Substitutions in an antibody Fv against a bacterial HEAT repeat domain-containing protein

The target is a HEAT repeat domain-containing protein from a Clostridiaceae bacterium, possibly a single domain of it, and the binder is an antibody Fv of paired VH and VL domains. HEAT repeats are pairs of helices that stack side by side into an elongated, often curved surface.

Target sequence: MFAVTVQKVEKWAQKKKINKLISKGLSSDNKEVRIAAISALGKCGDESAMHQLIGLLRDPDADIRCAVVEALGTMANPRSLEFVKQAMNNESDEKVREKAKWAVNQIREKIAKIEKE

Starting binder, VH and then VL: VH: EVQLQESGPSLVKPSQTLSLTCSVTGDSVSSQARSWIRKFPGNKLEYMGYIRRSGSTYYHPSLKSRISITRDTSKNQHYLQLSSVTTEDTATYYCANRALDYWGEGTLVTVSA VL: DIVLTQSPATLSVTPGDSVSLSCRASQSVYGFLHWYQQKSHESPRLLIKYVDERMSGIPSRFSGSGSGTDFTLSINSVETEDFGMYFCQQRFSDPQTFGGGTKLEIK

A model of the two together, with the target as the first chain:
């Protein structure tokens, strides 16, 4: 298997190659590649992307958890609210907890907008 | 302050169409989605449907063939029509916002011969 | 349809007692679970949205908790104005459904 680069992840993101972002980006041994894939998945809005990101909320690496909550906040899918709130309440890292608070607010704003549609 | 008020007949005969009006004050009827809910004898609540800001609607599947929710922005009202009623449609009818954060007072409608 | 089962059907208590009302969903509702109060001759009132978000003007003695399929409305030190019906509702999946209610009554 050839190494996955951040540039390749960015190309997959541009072309909306969700399955490659998940199978090749998220599984990478390279932290920068993983974070790039997490960010790209947050912008795509795909339901399968949301479930993958939710699964990473308990990652042992605080930088990964921070990227994940930011991605979920960017996606702002209402179905992620319960999980991001739980992550925020359980988070010991201050930077991650603050980003999770931001993400919760983004999701709440999206919900309020939808409720008025 | 937003207020919602139901109006319409309290008695309807079987096979007729139930028609109710929700008057909105303190807000435009088209500023957000508006809904109808009913409460049967025995405390059973049913979410009947709603009309979106766009004017498109959602209806409970069991009512889809008989229900119509519409609005009139010039009168600031929205409406419920339920056709071919039976005694099983006897209930208190409420209008509300889609989020159910504001409810009207409710109006009891009895379907009886 | 997602079935919401509320228990108990009736709670008889004295003012000052603390109580918990249960709502169980037939499948996960992802935190799209809301609580309403309906007093005699009144319309339903939204108390708590999305499991634990208390509406403006609702006393702090009301709180919500739970996740997945199991949810609880707690009332610390019941007051006389709290007697009435309590309903849970899910808005995760259409059709939206309500629980059968819990009647909170004076002992």
């Amino acid at each position: 298997m050839f190494a996955v680069t951040v540039q390749k992840v960015e190309k997959w993101a541009q072309k909306k190659k969700i399955n490659k972002l998940i199978s090749k980006g998220l599984s990478s041994d390279n932290k920068e590649v993983r974070i790039a894939a997490i960010s790209a998945l947050g912008k795509c809005g795909d339901e399968s992307a949301m479930h993958q990101l939710i699964g990473l909320l308990r990652d042992p690496d605080a930088d990964i958890r921070c990227a994940v909550v930011e991605a979920l906040g960017t996606m702002a899918n209402p179905r992620s609210l319960e999980f991001v709130k739980q992550a925020m309440n359980n988070e010991s890292d201050e930077k991650v907890r603050e980003k999770a608070k931001w993400a919760v607010n983004q999701i709440r704003e999206k919900i309020a907008k939808i409720e008025k549609e | 302050e937003v207020q919602l008020q139901e109006s319409g007949p309290s008695l309807v005969k079987p096979s007729q169409t139930l028609s109710l009006t929700c008057s909105v004050t303190g807000d435009s009827v088209s500023s957000q989605a508006r809904s109808w809910i009913r409460k049967f004898p025995g405390n059973k609540l049913e979410y009947m449907g709603y009309i979106r800001r766009s004017g498109s609607t959602y209806y409970h599947p069991s009512l889809k063939s008989r229900i119509s929710i519409t609005r009139d922005t010039s009168k600031n009202q929205h409406y419920l029509q339920l056709s071919s009623v039976t005694t099983e449609d006897t209930a208190t009818y409420y209008c509300a916002n889609r989020a159910l954060d504001y409810w009207g007072e409710g109006t009891l409608v009895t379907v009886s011969a | 349809d997602i079935v919401l089962t509320q228990s108990p059907a009736t709670l008889s208590v004295t003012p000052g007692d603390s109580v918990s009302l249960s709502c169980r969903a037939s499948q996960s509702v992802y935190g799209f679970l809301h609580w309403y109060q309906q007093k005699s001759h009144e319309s339903p009132r939204l108390l708590i949205k999305y499991v634990d978000e208390r509406m403006s003007g609702i006393p702090s003695r009301f709180s919500g908790s739970g996740s997945g399929t199991d949810f609880t409305l707690s009332i610390n030190s019941v007051e006389t104005e709290d007697f009435g019906m309590y309903f849970c509702q899910q808005r995760f999946s259409d059709p939206q459904t309500f629980g059968g209610g819990t009647k909170l009554e004076i002992k």

Binder residues carry the prefix H: or L: and are numbered sequentially along each chain; residues without a prefix belong to the target. Structures and outcomes alike are computed from predicted complexes, and no experiment confirms any of them.

In the starting model the heavy chain covers the end of the target chain, Glu115, Lys116 and Glu117. H:Ala33 pairs with Lys116 backbone to backbone, while H:Arg52 and H:Arg53 lie over Lys116 and Glu117. The light chain covers Pro78 to Lys85, together with Arg108 and Ile111. There L:Tyr30 rests on Phe83, L:Phe32 on Pro78 and Arg79, and L:Tyr50 on Leu81 and Ile111, while L:Asp52 and L:Glu53 form salt bridges with Lys85. The site thus mixes greasy patches with charges of both signs. In each round below, substitutions are made on the best design so far, called the reference.

The first round combines H:S31D in CDR-H1 with L:Y50W in CDR-L2. H:Ser31 only grazes Lys116. L:Tyr50 lies against Leu81 and Ile111, hydrogen-bonds to Glu115, and forms a backbone hydrogen bond to Lys85. With H:S31D and L:Y50W, the hold of the binder on the target is predicted to loosen, and the reference stays as it was. L:Trp50 keeps its hydrophobic contacts but loses both hydrogen bonds, and H:Asp31 gains little. The missing bond to Lys85 may contribute, though the pair cannot be separated.

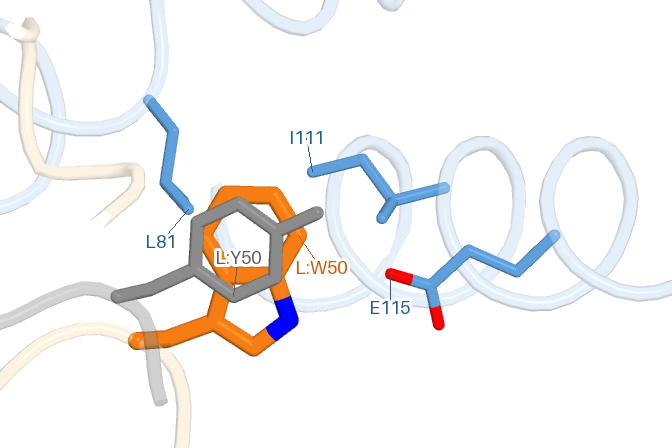
Close-up of L:Y50W, with the old side chain in gray, the new one in orange and target residues Leu81, Ile111 and Glu115 in blue. Each close-up shows one of several predicted models, with close polar atoms joined by dashes; the text follows the consensus of the predictions, so the two can differ.

The next round makes a single substitution in CDR-H2, H:R52S. H:Arg52 lies against Glu117, the last residue of the target chain. As long as H:R52S is included, the binder is predicted to underperform the reference, so arginine is kept. H:Ser52 scarcely reaches Glu117. The neighboring H:Arg53 now leans on that glutamate, but gives up its hydrogen bond to the backbone of Lys116. A likely reason is that serine is short and uncharged, and so offers nothing to attract an acid.

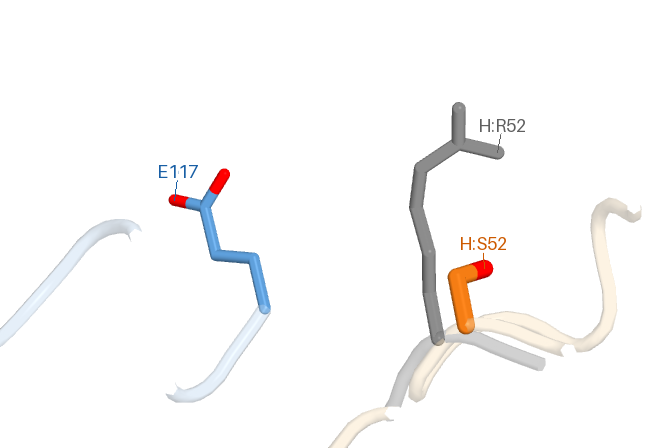
Close-up of H:R52S beside target residue Glu117.

L:D94L follows, in CDR-L3. L:Asp94 has no lasting contact with the target. The L:D94L form of the binder is predicted to grip the target just as tightly, and the reference is retained. L:Leu94 makes no lasting contact either, which fits the lack of effect: the exchange of a charge for a greasy side chain takes place away from the interface.

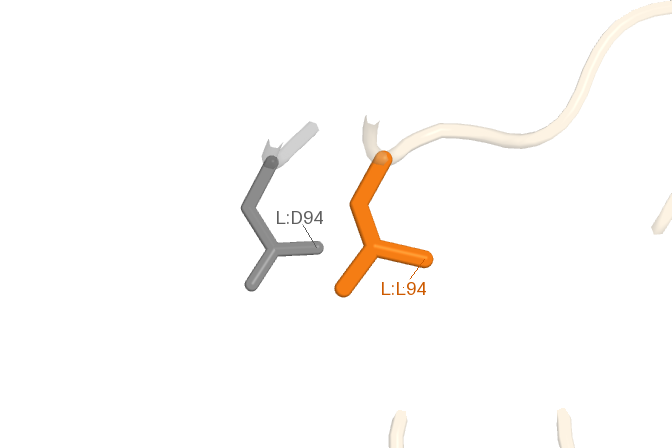
Close-up of L:D94L, where no target residue is close enough to be drawn.

Two light-chain substitutions come together in the following round, L:F32L in CDR-L1 and L:F92Y in CDR-L3. L:Phe32 covers Pro78 and Arg79, and L:Phe92 also rests on Arg79. The variant's affinity for the target is estimated to be higher than that of the reference, and both substitutions are carried forward. L:Leu32 keeps only Pro78, while L:Tyr92 stays on Arg79. Elsewhere H:Arg53 gains contact with Glu117 and L:Tyr50 loses its hydrogen bond to Glu115. Tyrosine's polar hydroxyl may suit the charged arginine better than plain phenylalanine does, but the two changes are not tested apart.

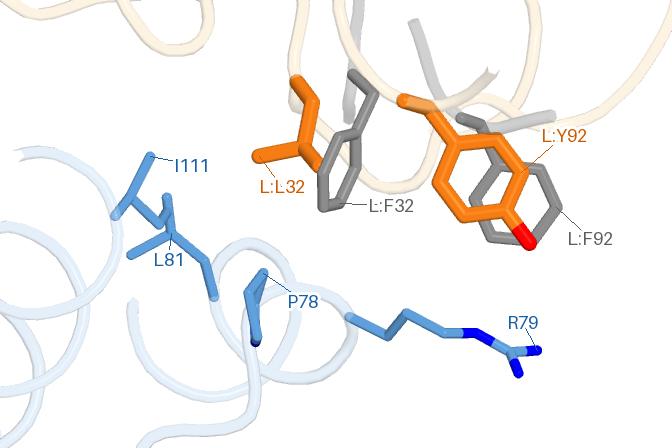
Close-up of L:F32L and L:F92Y with target residues Pro78, Arg79, Leu81 and Ile111.

On this new reference, H:A33D in CDR-H1 is paired with H:R98H in CDR-H3. H:Ala33 holds Lys116 through a backbone-to-backbone hydrogen bond. H:Arg98 now hydrogen-bonds to the backbone of Ile114 and lies against Glu115. With H:A33D and H:R98H, the hold of the binder on the target is predicted to loosen greatly, and neither is kept. The model no longer places the complex with confidence, so the new contacts cannot be read. One possible factor is the added negative charge close to Glu115 and Glu117, but the round does not show which substitution does the harm.

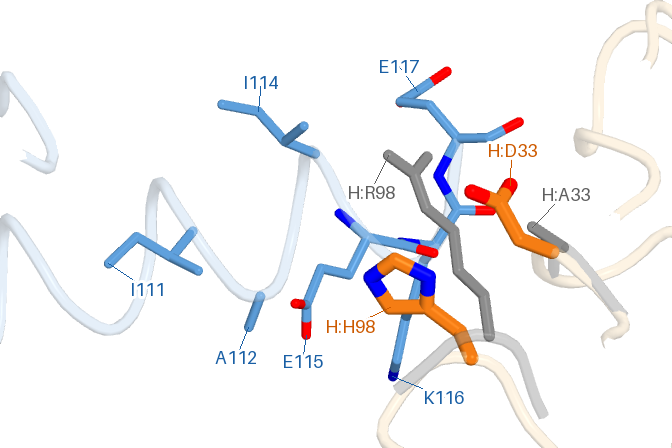
Close-up of H:R98H and H:A33D, laid onto the earlier design's pose, with target residues Ile111, Ala112, Ile114, Glu115, Lys116 and Glu117.

L:Y30R in CDR-L1 is then tried alone. L:Tyr30 rests on Arg79 and Phe83. As long as L:Y30R is included, the binder is predicted to underperform the reference by a wide margin, and tyrosine stays. L:Arg30 still touches Phe83 but not Arg79, and H:Arg53 loses its packing on Glu117. The probable cause is that an aromatic ring gives way to a positive charge near another arginine.

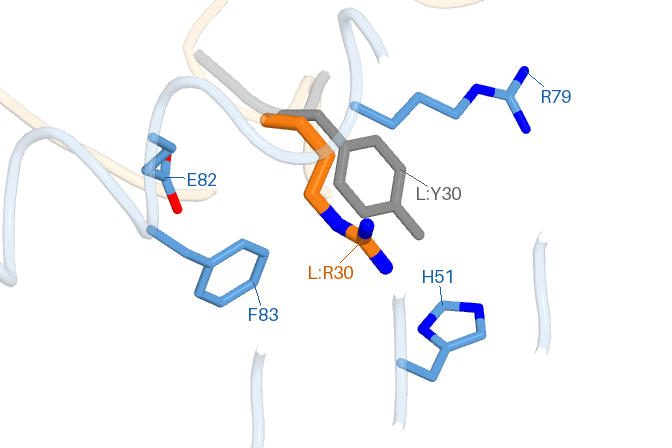
Close-up of L:Y30R with target residues His51, Arg79, Glu82 and Phe83.

The next pair is H:A99T in CDR-H3 and L:D52W in CDR-L2. H:Ala99 sits against Glu115, and L:Asp52 forms a salt bridge with Lys85. This form of the binder is predicted to grip the target far less tightly, and the reference is unchanged. No trustworthy placement of the variant emerges. Tryptophan cannot replace the charge that aspartate offers to lysine, which may explain part of the loss, although H:A99T could also contribute.

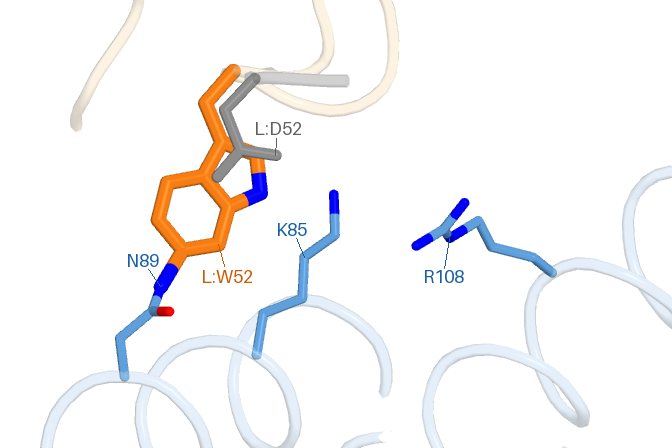
Close-up of L:D52W with target residues Lys85, Asn89 and Arg108.

L:Asp52 changes again in the following round, this time as L:D52P, alongside H:A33G in CDR-H1. The old contacts are the salt bridge from L:Asp52 to Lys85 and the backbone bond from H:Ala33 to Lys116. The variant's affinity for the target is estimated to be far lower than that of the reference, and both substitutions are dropped. H:Gly33 keeps its backbone bond, whereas L:Pro52 hardly meets Lys85. H:Arg53 loses its backbone bond to Glu117, H:Arg98 its contact with Glu115, and L:Tyr50 its contact with Leu81, though L:Tyr50 regains a hydrogen bond to Glu115. The lost negative charge opposite Lys85 is the likelier cause, without being isolated.

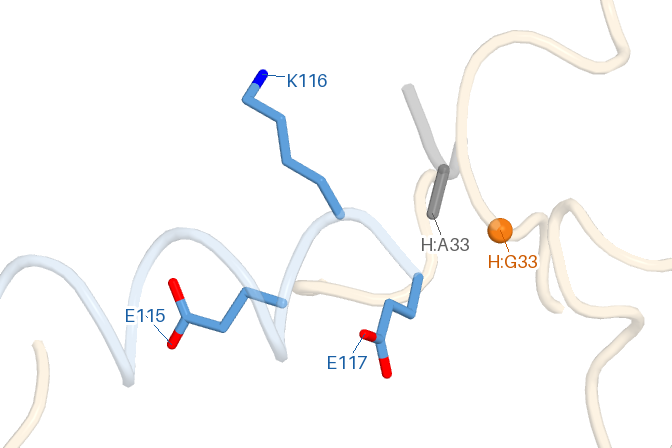
Close-up of H:A33G with target residues Glu115, Lys116 and Glu117.

Attention returns to the heavy chain with H:S54A in CDR-H2 and H:R98W in CDR-H3. H:Ser54 only brushes Glu117, while H:Arg98 bonds to the backbone of Ile114 and lies against Glu115. With H:S54A and H:R98W, the hold of the binder on the target is predicted to loosen greatly, and the reference stands. The variant has no dependable pose. Tryptophan is bulky and lacks the positive charge that suits Glu115, which may matter here, but the effect of H:S54A is not separated.

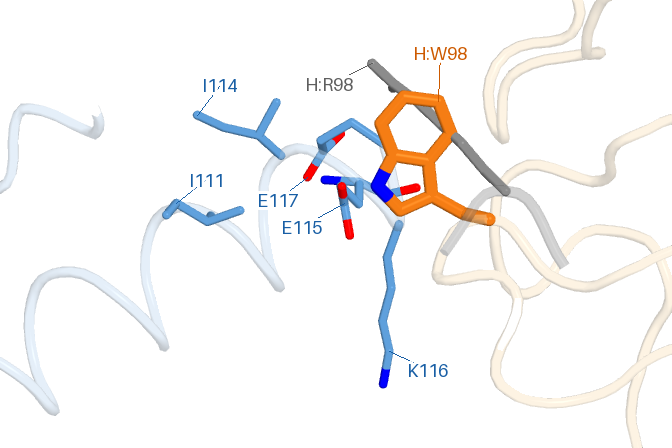
Close-up of H:R98W, laid onto the earlier design's pose, with target residues Ile111, Ile114, Glu115, Lys116 and Glu117.

The next round joins L:V51A in CDR-L2 to L:Q96L in CDR-L3. Neither L:Val51 nor L:Gln96 has a lasting contact with the target. As long as L:V51A and L:Q96L are included, the binder is predicted to outbind the reference, and the pair is carried forward. L:Ala51 and L:Leu96 make no lasting contact either. The contacts therefore do not explain the gain, and it cannot be assigned to one of the two.

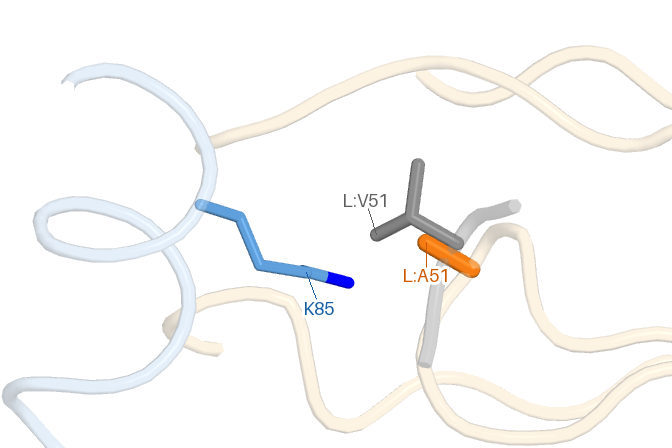
Close-up of L:V51A with target residue Lys85.

Two larger aromatic residues enter CDR1 loops together, H:Q32W and L:G31Y. H:Gln32 rests on Lys116, and L:Gly31 offers a backbone hydrogen bond to Glu82. This form of the binder is predicted to grip the target far less tightly, and neither substitution is kept. The pose is uncertain throughout. Bulk may be the problem, particularly where glycine had no side chain to accommodate, but the two positions are not tested separately.

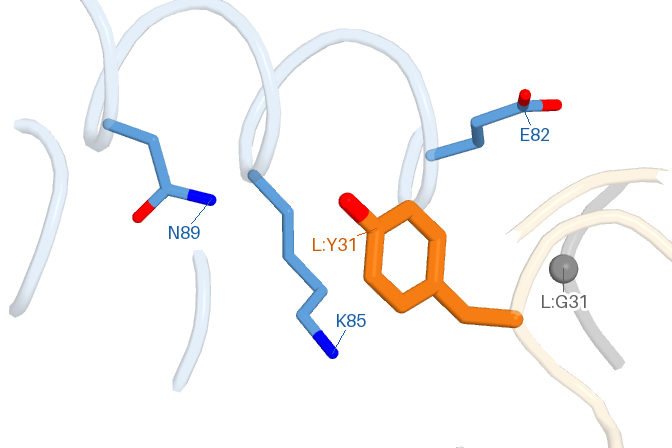
Close-up of L:G31Y with target residues Glu82, Lys85 and Asn89.

H:R98K in CDR-H3 is next combined with L:Y50R in CDR-L2. H:Arg98 holds the backbone of Ile114 and lies against Glu115. L:Tyr50 covers Leu81, Arg108 and Ile111 and keeps its backbone bond to Lys85. The variant's affinity for the target is estimated to be close to that of the reference, which is retained. H:Lys98 barely reaches Ile114 and Glu115, and H:Arg53 no longer packs on Glu117. L:Arg50 sits near the like charge of Arg108, yet keeps Leu81, Ile111 and the backbone bond to Lys85. Those surviving contacts may help to offset the losses.

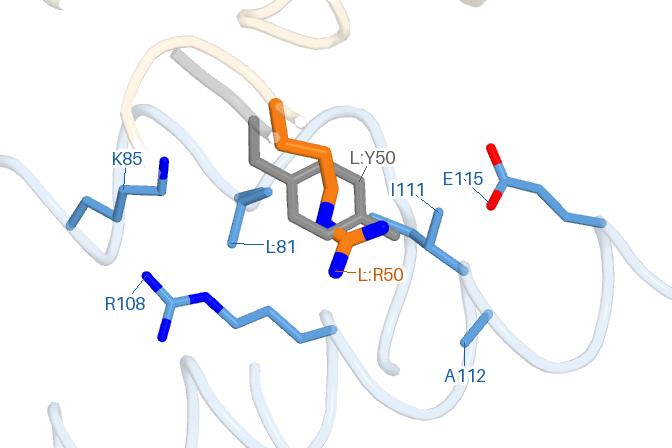
Close-up of L:Y50R with target residues Leu81, Lys85, Arg108, Ile111, Ala112 and Glu115.

A single substitution in CDR-L3 follows, L:Y92D. L:Tyr92 packs on Arg79 and hydrogen-bonds to it. With L:Y92D, the hold of the binder on the target is predicted to tighten, and aspartate joins the reference. L:Asp92 forms a salt bridge with Arg79. The framework residue L:Ser67 gains a hydrogen bond to Glu82, while L:Gly68 loses its backbone bond to that residue and L:Glu53 its packing on Arg108. The simplest reading is that a negative charge answers the arginine better than a neutral ring does.

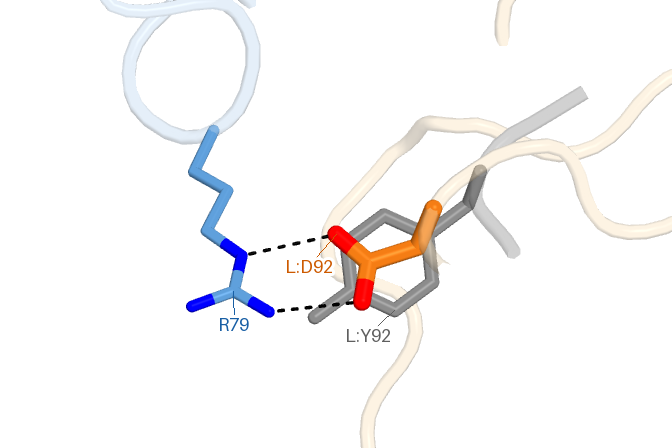
Close-up of L:Y92D with target residue Arg79.

H:R53Y in CDR-H2 now accompanies L:Y30R in CDR-L1. H:Arg53 packs on Glu117 and bonds to it backbone to backbone, and L:Tyr30 lies on Arg79. As long as H:R53Y and L:Y30R are included, the binder is predicted to underperform the reference by a wide margin, and both are left out. The model gives no reliable pose. L:Y30R alone was already costly on an earlier reference, plausibly through its charge near Arg79, so the share due to H:R53Y remains unknown.

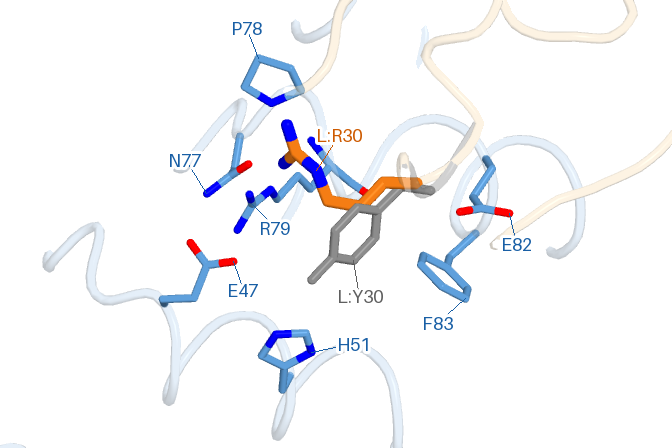
Close-up of L:Y30R, laid onto the earlier design's pose, with target residues Glu47, His51, Asn77, Pro78, Arg79, Glu82 and Phe83.

The next round pairs H:R98V with L:S93E, both in CDR3 loops. H:Arg98 bonds to the backbone of Ile114 and packs on Glu115, whereas L:Ser93 only grazes Arg79. This form of the binder is predicted to grip the target just as tightly, and the reference does not change. H:Val98 keeps its contact with Glu115 but not the hydrogen bond, and H:Ala99 loses its own contact with Glu115. L:Glu93 forms a salt bridge with Arg79, which may offset these losses.

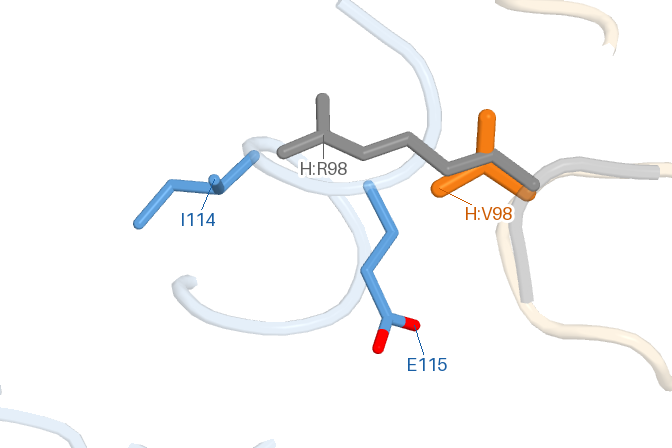
Close-up of H:R98V with target residues Ile114 and Glu115.

L:S93E appears again, now with H:S54T in CDR-H2. L:Ser93 and H:Ser54 touch Arg79 and Glu117 only lightly. The variant's affinity for the target is estimated to be close to that of the reference, which remains in place. H:Thr54 still only brushes Glu117, and L:Glu93 again pairs with Arg79. Since L:Asp92 already neutralizes that arginine, a second acid may add little.

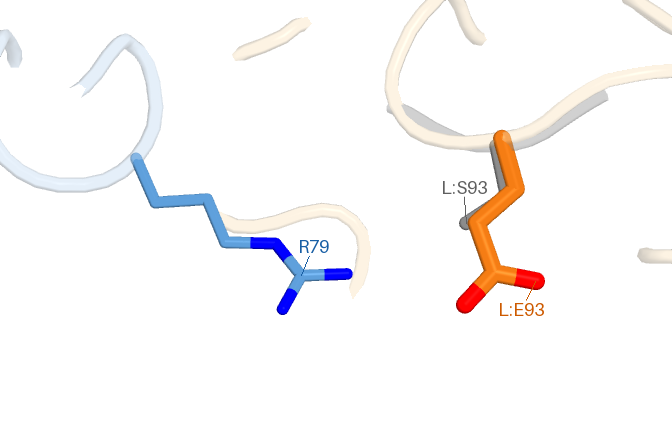
Close-up of L:S93E with target residue Arg79.

The last round places L:Y30N and L:L32M together in CDR-L1. L:Tyr30 rests on Arg79 and L:Leu32 on Pro78. With L:Y30N and L:L32M, the hold of the binder on the target is predicted to loosen greatly, and the reference stands. L:Asn30 still touches Arg79, and L:Met32 adds Leu81 and Ile111 to Pro78. L:Glu53 gains packing on Arg108, but L:Ser67 loses its bond to Glu82. The contacts alone do not account for so large a drop; the missing aromatic ring at L:30 is one candidate.

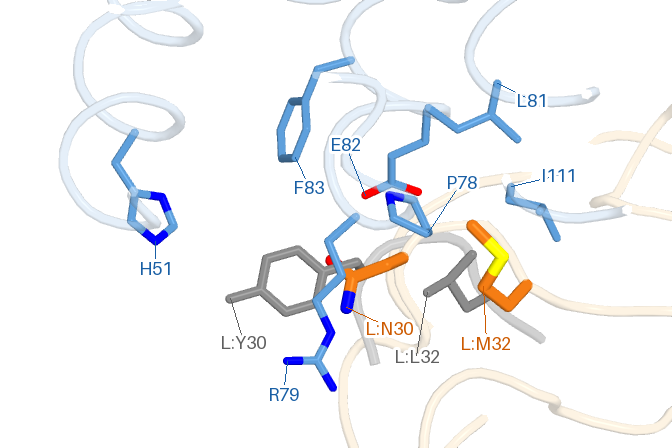
Close-up of L:Y30N and L:L32M with target residues His51, Pro78, Arg79, Leu81, Glu82, Phe83 and Ile111.

The best design overall is therefore the one reached with L:Y92D. It differs from the start by L:F32L, L:V51A, L:Y92D and L:Q96L, all in the light chain, and is predicted to bind far better than the starting Fv.

Final binder, VH and then VL: VH: EVQLQESGPSLVKPSQTLSLTCSVTGDSVSSQARSWIRKFPGNKLEYMGYIRRSGSTYYHPSLKSRISITRDTSKNQHYLQLSSVTTEDTATYYCANRALDYWGEGTLVTVSA VL: DIVLTQSPATLSVTPGDSVSLSCRASQSVYGLLHWYQQKSHESPRLLIKYADERMSGIPSRFSGSGSGTDFTLSINSVETEDFGMYFCQQRDSDPLTFGGGTKLEIK

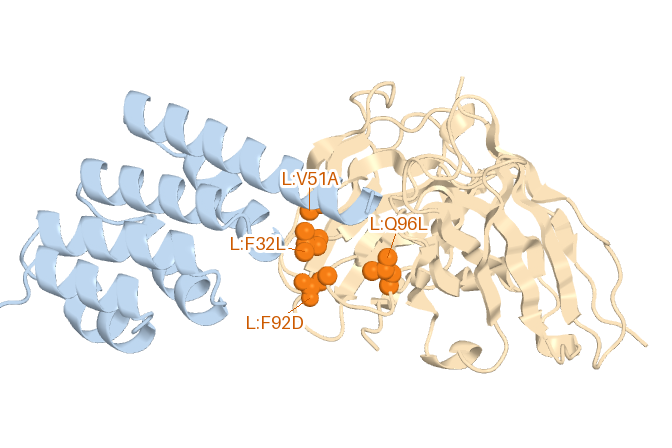
The whole final complex, with the target in pale blue, the binder in pale orange and the side chains that differ from the start as orange spheres.

Taken together, the predictions favor a binder that answers this target's charges with opposite ones and keeps an aromatic ring between them. Arg79 wants an acid at L:92, the clearest gain because that substitution was made alone; a further acid at L:93 forms a salt bridge without an expected benefit. Lys85 appears to want the acids at L:52 and L:53. Both replacements of L:Asp52 accompany large predicted losses, though never in isolation. Glu117 favors arginine at H:52, where serine alone is worse. At L:30 tyrosine is the safest choice: arginine is strongly disfavored by itself, and asparagine fails in company with L:L32M. Leucine at L:32 belongs to the best design, but its own contribution is not isolated. At L:50 the backbone bond to Lys85 seems worth preserving, together with contact to Leu81 and Ile111.

Other positions call for more caution. H:98 tolerates lysine or valine in the combinations tried, whereas histidine and tryptophan appear only in combinations that fare far worse, so arginine is favored there but not shown to be essential. H:33 and L:31 serve the target through their backbones, and the predictions give no support for a charge at the first or a bulky ring at the second, though neither was tested alone. The benefit of L:V51A with L:Q96L is a reminder that residues without direct contacts can still matter, for reasons the modelled interface does not reveal.